A two-helix minibinder for the head-tail adaptor protein of Aurantimonas coralicida

Target sequence: MTIDFAGLLDAPAYEIFGVEAVLTPVGRLPLTLDVLNHIVEVEEAGDSGVVVPTVRPAVDLQLADLAPAGFGREDLVKAEVTFGGVRYRVLATAPTSNARELRLILIEDA

Starting binder sequence: MSKKEKIKRIKKFEKLRKLFREIIELIIKLAEEYGVDDKELIKIINEFIKLMKKIKKVFDKIIEKIEKKNQ

Co-folded model of the target and the binder:
Amino acid sequence: MTIDFAGLLDAPAYEIFGVEAVLTPVGRLPLTLDVLNHIVEVEEAGDSGVVVPTVRPAVDLQLADLAPAGFGREDLVKAEVTFGGVRYRVLATAPTSNARELRLILIEDA
Amino acid sequence: MSKKEKIKRIKKFEKLRKLFREIIELIIKLAEEYGVDDKELIKIINEFIKLMKKIKKVFDKIIEKIEKKNQ
């Protein structure tokens, strides 16, 4: 019998620390999943053209949770993400420390 | 709650999640070194998950208490 040791690591983190989110890619039906809440520092060009660090909300998700809806990574750019009563828009995706998870870099959608 | 306070809360939980993952990785590595069978490993990890849920509840209570004090 073979167990999925990677699944034993990833899934429990979401079970314990996850928050429920609704992910709605452009033109697609919404998908409810658990995400891990993060804060990331990204470099962005300011009004003067000078690159400055900006703190942005981010979430991690498990790629396996996207499979039932048939979402690929490319579907997630500009997607809507709602959690904690706040609506966000996906600015970019980014890798995490493993190939089974994906980070979404967000902006609050007023 | 202020944006600065929300960021501090998120960063505290980031640290706790990182420690949780590191401990599970160590448990798996030790189990491989000592030849622990898969059924026993699952039991050990499930007991650790139960413990981490209790620890997370303690963190929630501490954070809630701090936030009430700042109101």

The site comprised a largely hydrophobic helical stretch of the target, Phe5 to Phe17, and strand residues Leu36 to Ile39 and Glu101. The binder's first helix spanned both regions, while its second lay against the target's helical stretch and amino terminus. All complexes were modeled, and all binding outcomes are predictions from those models, not measurements. Each step altered the reference, the best design up to that point.

1. K11I+F20Q left predicted binding essentially unchanged. Binder Phe20, in the first helix, had rested against target Pro12, Ala13, Ile16 and Phe17, which glutamine only grazed. Position 11 made no steady contact as lysine or isoleucine. Binder Phe13 gained contact with target Phe17, but several second-helix contacts lapsed, so the contacts did not explain the neutral result. The starting design remained the reference.

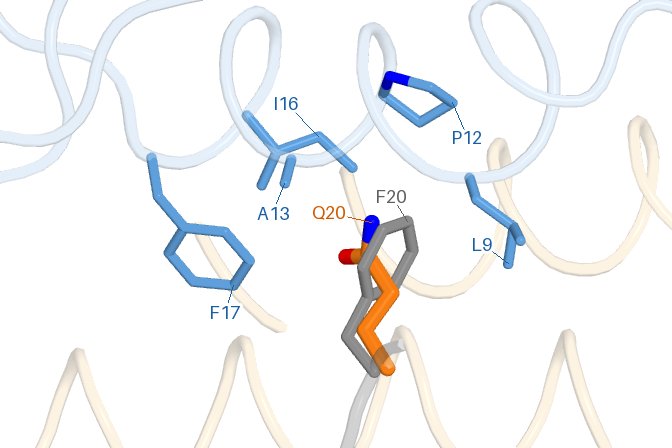
F20Q near target Pro12, Ala13, Ile16 and Phe17, with the old side chain gray, the new one orange and target residues blue. These views use one predicted model apiece and draw its polar contacts as dashes; only those that persist from model to model count as bonds in the text.

2. F20W+K53Y was predicted to be strongly deleterious and was not kept. Tryptophan touched the same target residues as Phe20 had. On the binder's second helix, Tyr53 replaced the salt bridge from Lys53 to target Glu15 with a hydrogen bond and added contact with target Pro12. The lost charge pair, or crowding by two larger rings, may have been responsible.

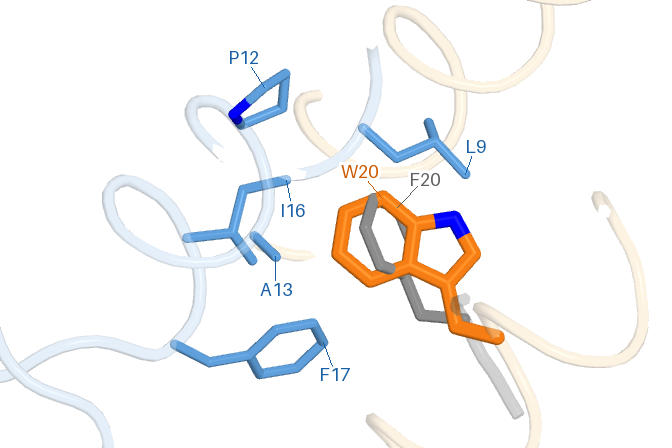
F20W beside target Pro12, Ala13, Ile16 and Phe17.

3. R17N+E25I+I49P reduced predicted binding, and the reference stood. Binder Arg17 had lain against target Phe17 and Leu36 and hydrogen-bonded to His38 and the Asn37 backbone; the shorter asparagine reached only Phe17. Binder Ile25 still touched target Leu9, whereas Pro49 kept target Pro12 but lost Ile16. Proline lacks a backbone amide hydrogen and may also have strained the second helix.

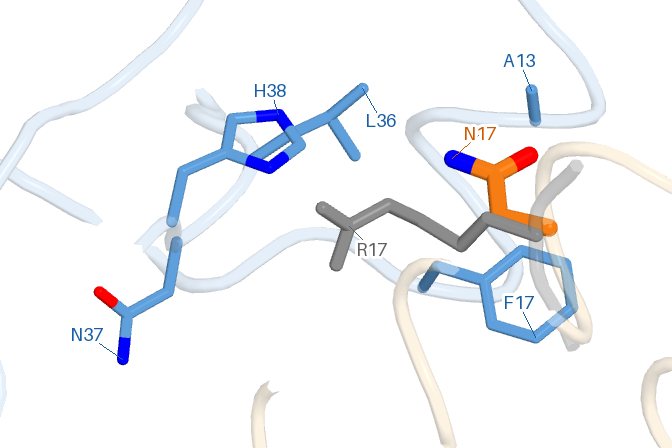
R17N with target Phe17, Leu36, Asn37 and His38.

4. R17Q+E25L improved predicted binding and became the reference. Binder Gln17 gave up the arginine's hydrogen bonds but, unlike asparagine, still reached both target Phe17 and Leu36. Binder Leu25 covered target Phe5 as well as Leu9, where glutamate had met only Leu9. Replacing a charge with a hydrocarbon beside these nonpolar residues plausibly helped, although neither change was tested alone.

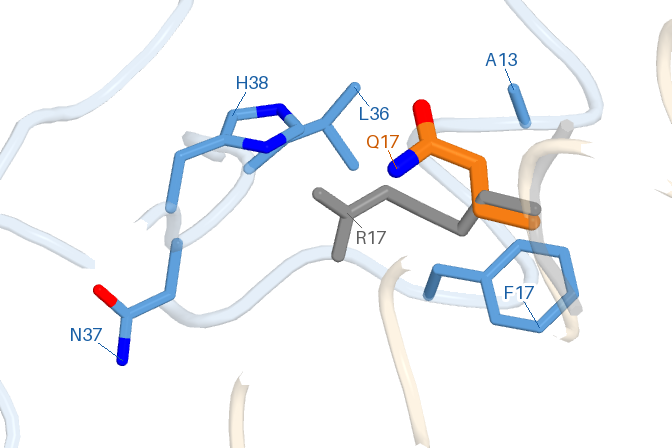
R17Q with target Phe17, Leu36, Asn37 and His38.

5. E14K+F20P+K53R was expected to be a much weaker binder and was discarded. Binder Glu14 had hydrogen-bonded to target His38 and the Ile39 backbone; lysine touched His38 but formed neither bond. Binder Pro20 retained only target Phe17 and probably disturbed the first helix, which also lost contacts with target Asn37 and Ile39. Binder Arg53 preserved the salt bridge to target Glu15, making it the least likely cause.

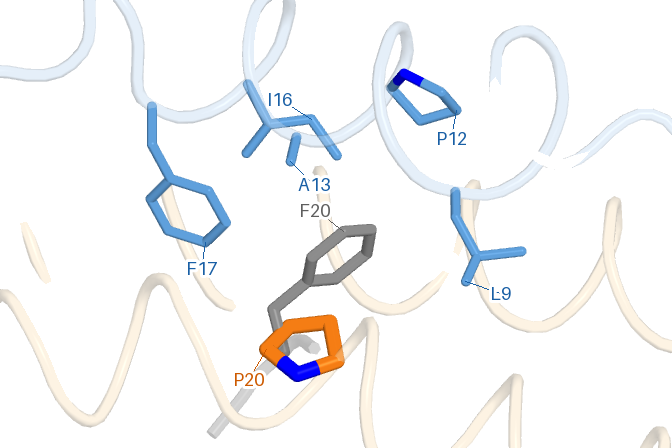
F20P facing target Pro12, Ala13, Ile16 and Phe17.

6. L16N+R21H+I28Y sharply reduced predicted binding and was set aside. In the reference, binder Leu16 met target Phe17, binder Arg21 touched target Leu9 and paired with Asp10 and Glu101, and binder Ile28 met target Ile3 and Phe5. The variant could not be placed reliably, so its contacts were unknown. Added polarity, lost charge and added bulk along the first helix were all possible causes.

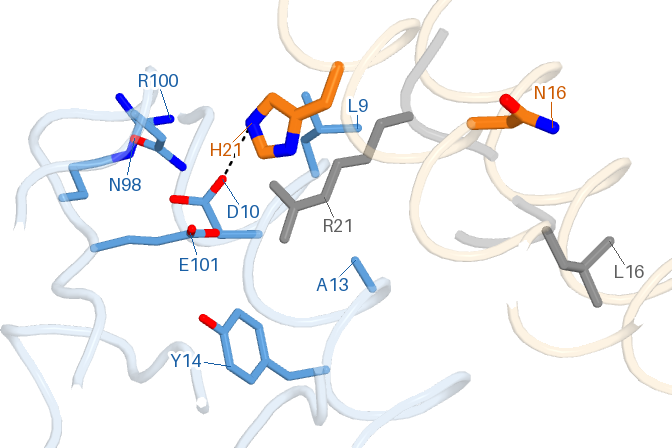
R21H and L16N, shown with target Leu9, Asp10, Tyr14 and Glu101.

7. Q17L+I42N was predicted to be highly deleterious, leaving the reference in place. Binder Gln17 had contacted target Phe17 and Leu36, and binder Ile42, on the second helix, had contacted target Leu8. No trustworthy arrangement of the new complex emerged, so the contacts offered no explanation and neither change could be singled out.

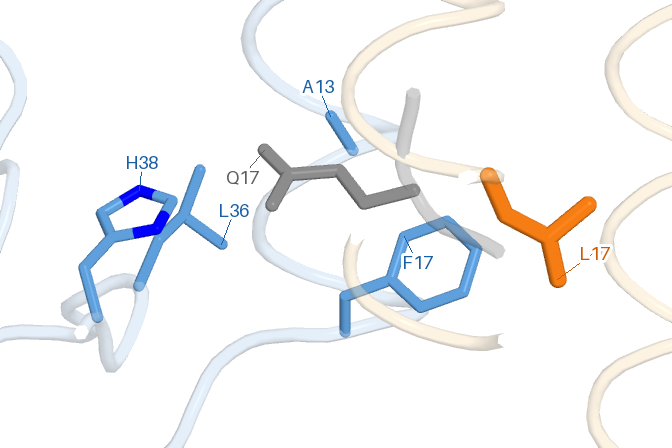
Q17L near target Ala13, Phe17, Leu36 and His38.

8. With F20L+L41F, predicted binding fell steeply, and neither change was kept. The pair removed the ring of binder Phe20 from the target helix and introduced one at binder position 41, where leucine had touched target Met1. The model gave no dependable binding position. Both changes conserved hydrophobic character, suggesting that side-chain shape mattered at one position or both.

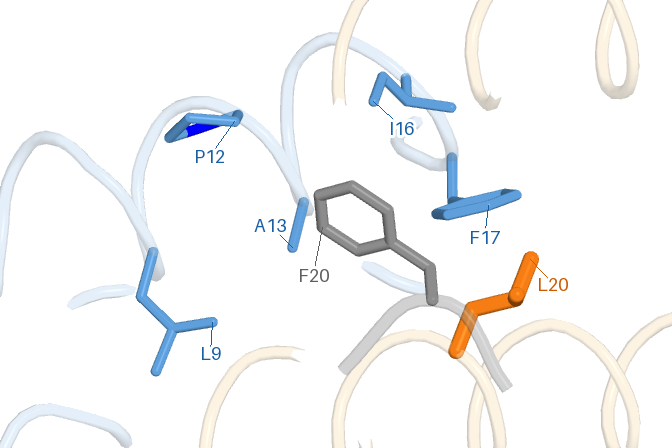
F20L opposite target Pro12, Ala13, Ile16 and Phe17.

9. Q17L+R21K+I45V was expected to bind far more weakly and was dropped. The binder shifted, and its Ile7 and Ile10 lost contacts with the target strand at Asn37 to Ile39. Binder Leu17 touched target Phe17 but not Leu36. Binder Lys21 kept the salt bridge to target Glu101, lost that to Asp10, and moved from Leu9 to Ala13 and Leu36. Binder Val45 added target Phe5 and Leu9 to Leu8, apparently without offsetting the losses.

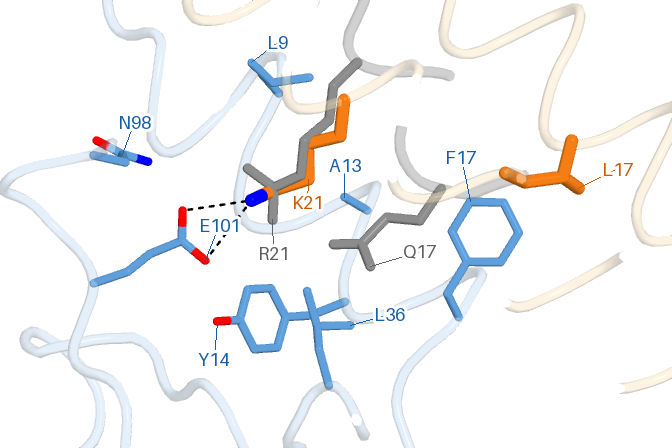
R21K and Q17L among target Leu9, Ala13, Phe17, Leu36 and Glu101.

10. I10L+I45K+I49Y greatly reduced predicted binding and was not adopted. Binder Leu10 kept the isoleucine's contacts with target Asn37, His38 and Ile39. On the second helix, Lys45 still touched target Leu8, and Tyr49 stayed on target Pro12 while adding a hydrogen bond to the Leu8 backbone. These contacts explained little, though placing a charge against a leucine may have been costly.

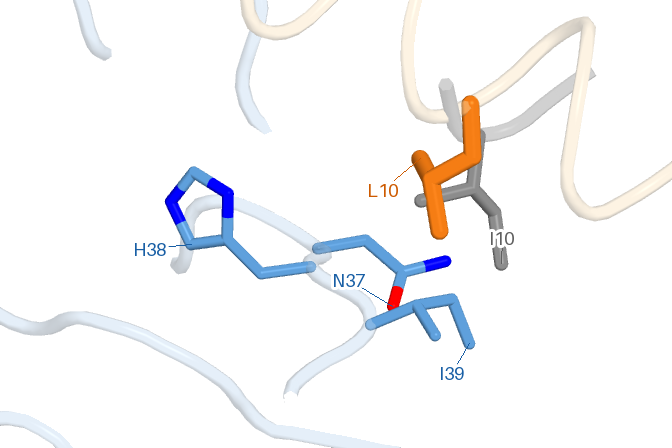
I10L against target Asn37, His38 and Ile39.

11. K11R+F13Q+E32Q was predicted to be beneficial and became the new reference. Binder Arg11 did what lysine had done in the reference, lying against target Ile39 and hydrogen-bonding to its backbone. Binder Gln13 and Gln32 brushed target Phe17 and Ile3, respectively, where their predecessors had made no steady contact. Such small differences in the first helix did not account for the gain.

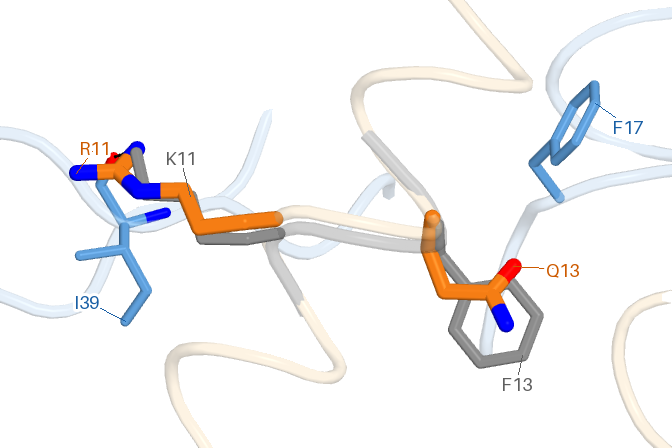
K11R and F13Q with target Ile39 and Phe17.

12. Q17L+I24V was expected to be a stronger binder and replaced the reference. Binder Leu17 occupied the glutamine's place against target Phe17 and Leu36, and the smaller Val24 kept the isoleucine's contact with target Leu9. Binder Arg21 lost its salt bridge to target Asp10. Leucine plausibly suited its nonpolar neighbors, but its poor predictions in steps 7 and 9 suggested that any benefit depended on the surrounding sequence.

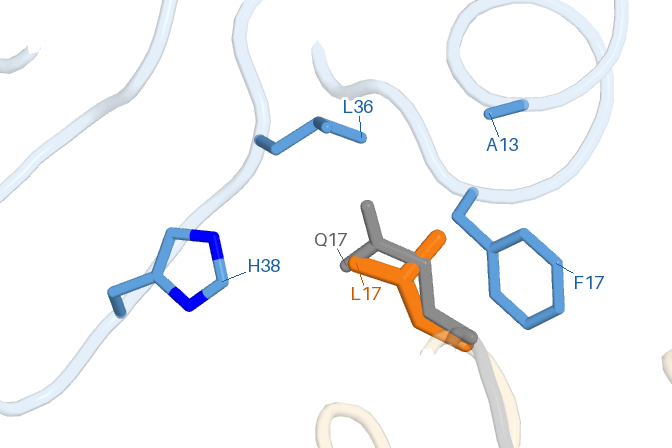
Q17L beside target Phe17 and Leu36.

13. I42N+I63F was predicted to be neutral, so the reference was retained. By now binder position 42 only skimmed target Leu8, as either isoleucine or asparagine, and position 63 had no steady target contact before or after. Their peripheral locations probably explained the tolerance. This variant contained both Leu17 and Asn42, so the pair from step 7 was not inherently incompatible.

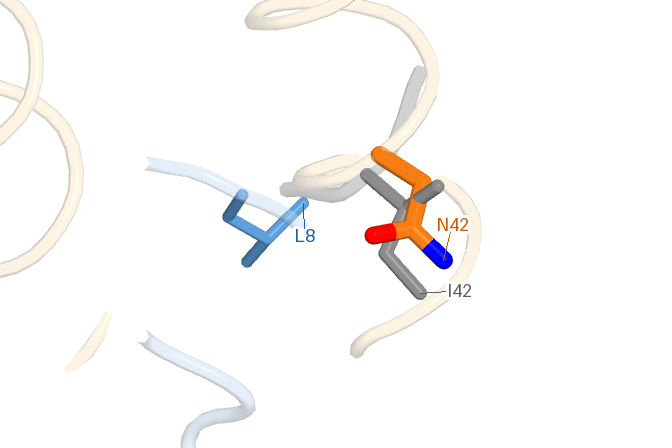
I42N near target Leu8.

14. R21K+I42N left predicted binding about the same and was not carried forward. Binder Lys21 stayed on target Leu9 but lacked the arginine's salt bridge to Glu101. Binder Asn42 again made only glancing contact with target Leu8, which binder Leu41 now touched. The salt bridge therefore appeared dispensable in this background.

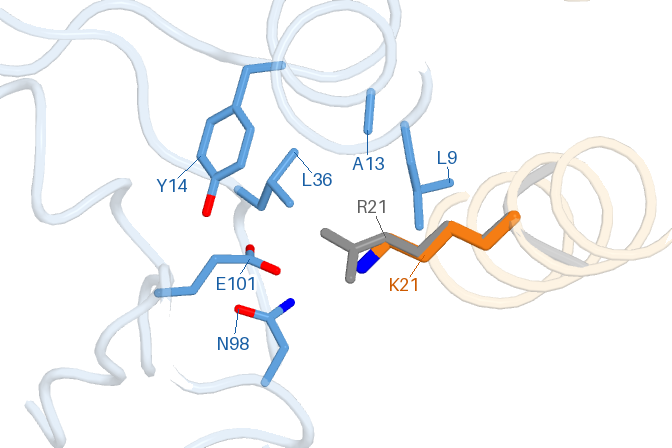
R21K with target Leu9 and Glu101.

15. R21K+D38K+V58K was expected to be a weaker binder, and the reference held. Binder Lys21 again kept target Leu9 and lost Glu101. On the second helix, Lys38 retained the aspartate's contact with target Met1 and added a hydrogen bond to the Thr2 backbone, while position 58 still had no steady target contact. Binder Met52 lost target Ile16. Since R21K had been tolerated in step 14, the other two lysines were likelier causes, perhaps by perturbing that helix.

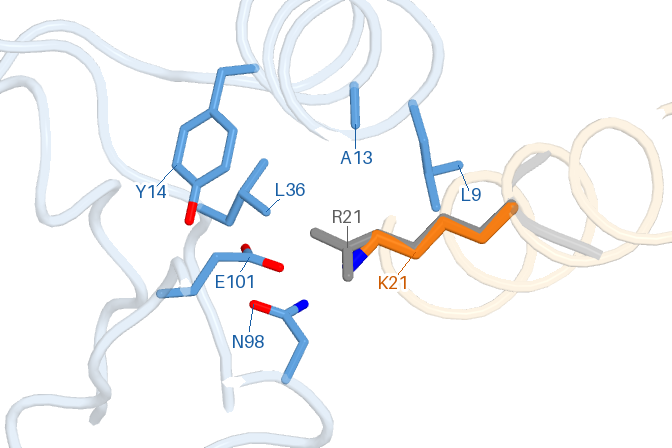
R21K shown with target Leu9, Tyr14 and Glu101.

16. E14L+Q32F+M52F was predicted to be severely deleterious and was rejected. Binder Leu14 could not form the glutamate's hydrogen bonds to target His38 and Ile39 and made no steady contact. The binder moved: Phe32 met target Phe5, where glutamine had grazed Ile3, and Phe52 met target Phe17, where methionine had touched Ile16. As in step 5, replacing Glu14 coincided with lost strand contacts from binder Ile7 and Ile10, suggesting an anchoring role.

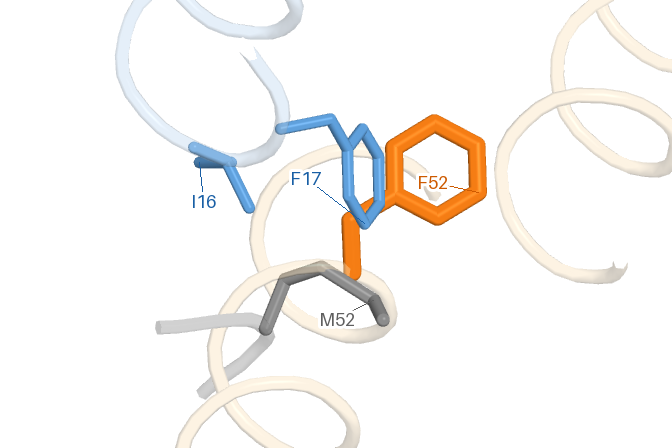
M52F beside target Ile16 and Phe17.

17. F20I+R21S reduced predicted binding by a wide margin and was not kept. Binder Ile20 made no steady contact, abandoning the phenylalanine's hold on target Pro12, Ala13, Ile16 and Phe17. Binder Ser21 touched target Leu9 but no longer paired with Glu101. The binder shifted, and its Ile7 and Ile10 lost strand contacts. The shorter side chains may have been unable to hold the first helix in register.

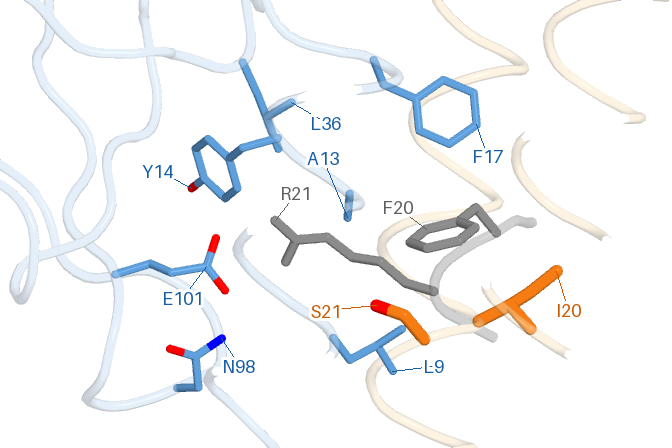
R21S and F20I with target Leu9, Ala13, Phe17 and Glu101.

The design from step 12 was the best overall, carrying K11R+F13Q+R17L+I24V+E25L+E32Q relative to the start. Its interface was modeled with confidence, and its predicted binding was greatly improved over the starting design.

Final binder sequence: MSKKEKIKRIRKQEKLLKLFREIVLLIIKLAQEYGVDDKELIKIINEFIKLMKKIKKVFDKIIEKIEKKNQ

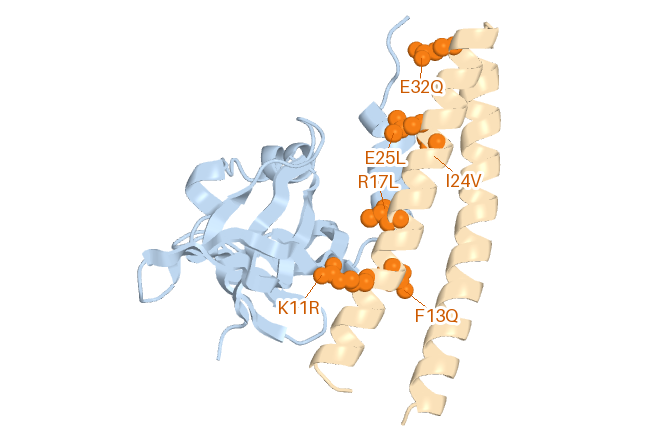
The final complex, with the target pale blue, the binder pale orange and side chains that differ from the start as orange spheres.

Because changes always came in groups, the preferences of individual positions remained inferences. The predictions favored a nonpolar face on the first helix: binder Leu16 and Leu17 against target Phe17, with Leu17 also reaching Leu36, and binder Val24, Leu25 and Ile28 over target Leu9, Phe5 and Ile3. Phenylalanine was the safest choice at binder position 20. Variants with tryptophan, proline, leucine or isoleucine there all had much weaker predicted binding, although one with glutamine was neutral.

At the target's Asn37 to Ile39 strand, the predictions favored aliphatic packing from binder Ile7 and Ile10, with hydrogen bonds from Glu14 and Arg11. Binder position 21 accepted arginine or lysine beside target Leu9. On the second helix, they favored nonpolar Ile45, Ile49 and Met52 against target Leu8, Pro12 and Ile16, and a positive charge at 53 opposite target Glu15, while positions 42 and 63 were permissive. They argued against helical prolines, replacing Glu14, a charge at 45, and larger aromatic rings at the interface, even where these added contacts.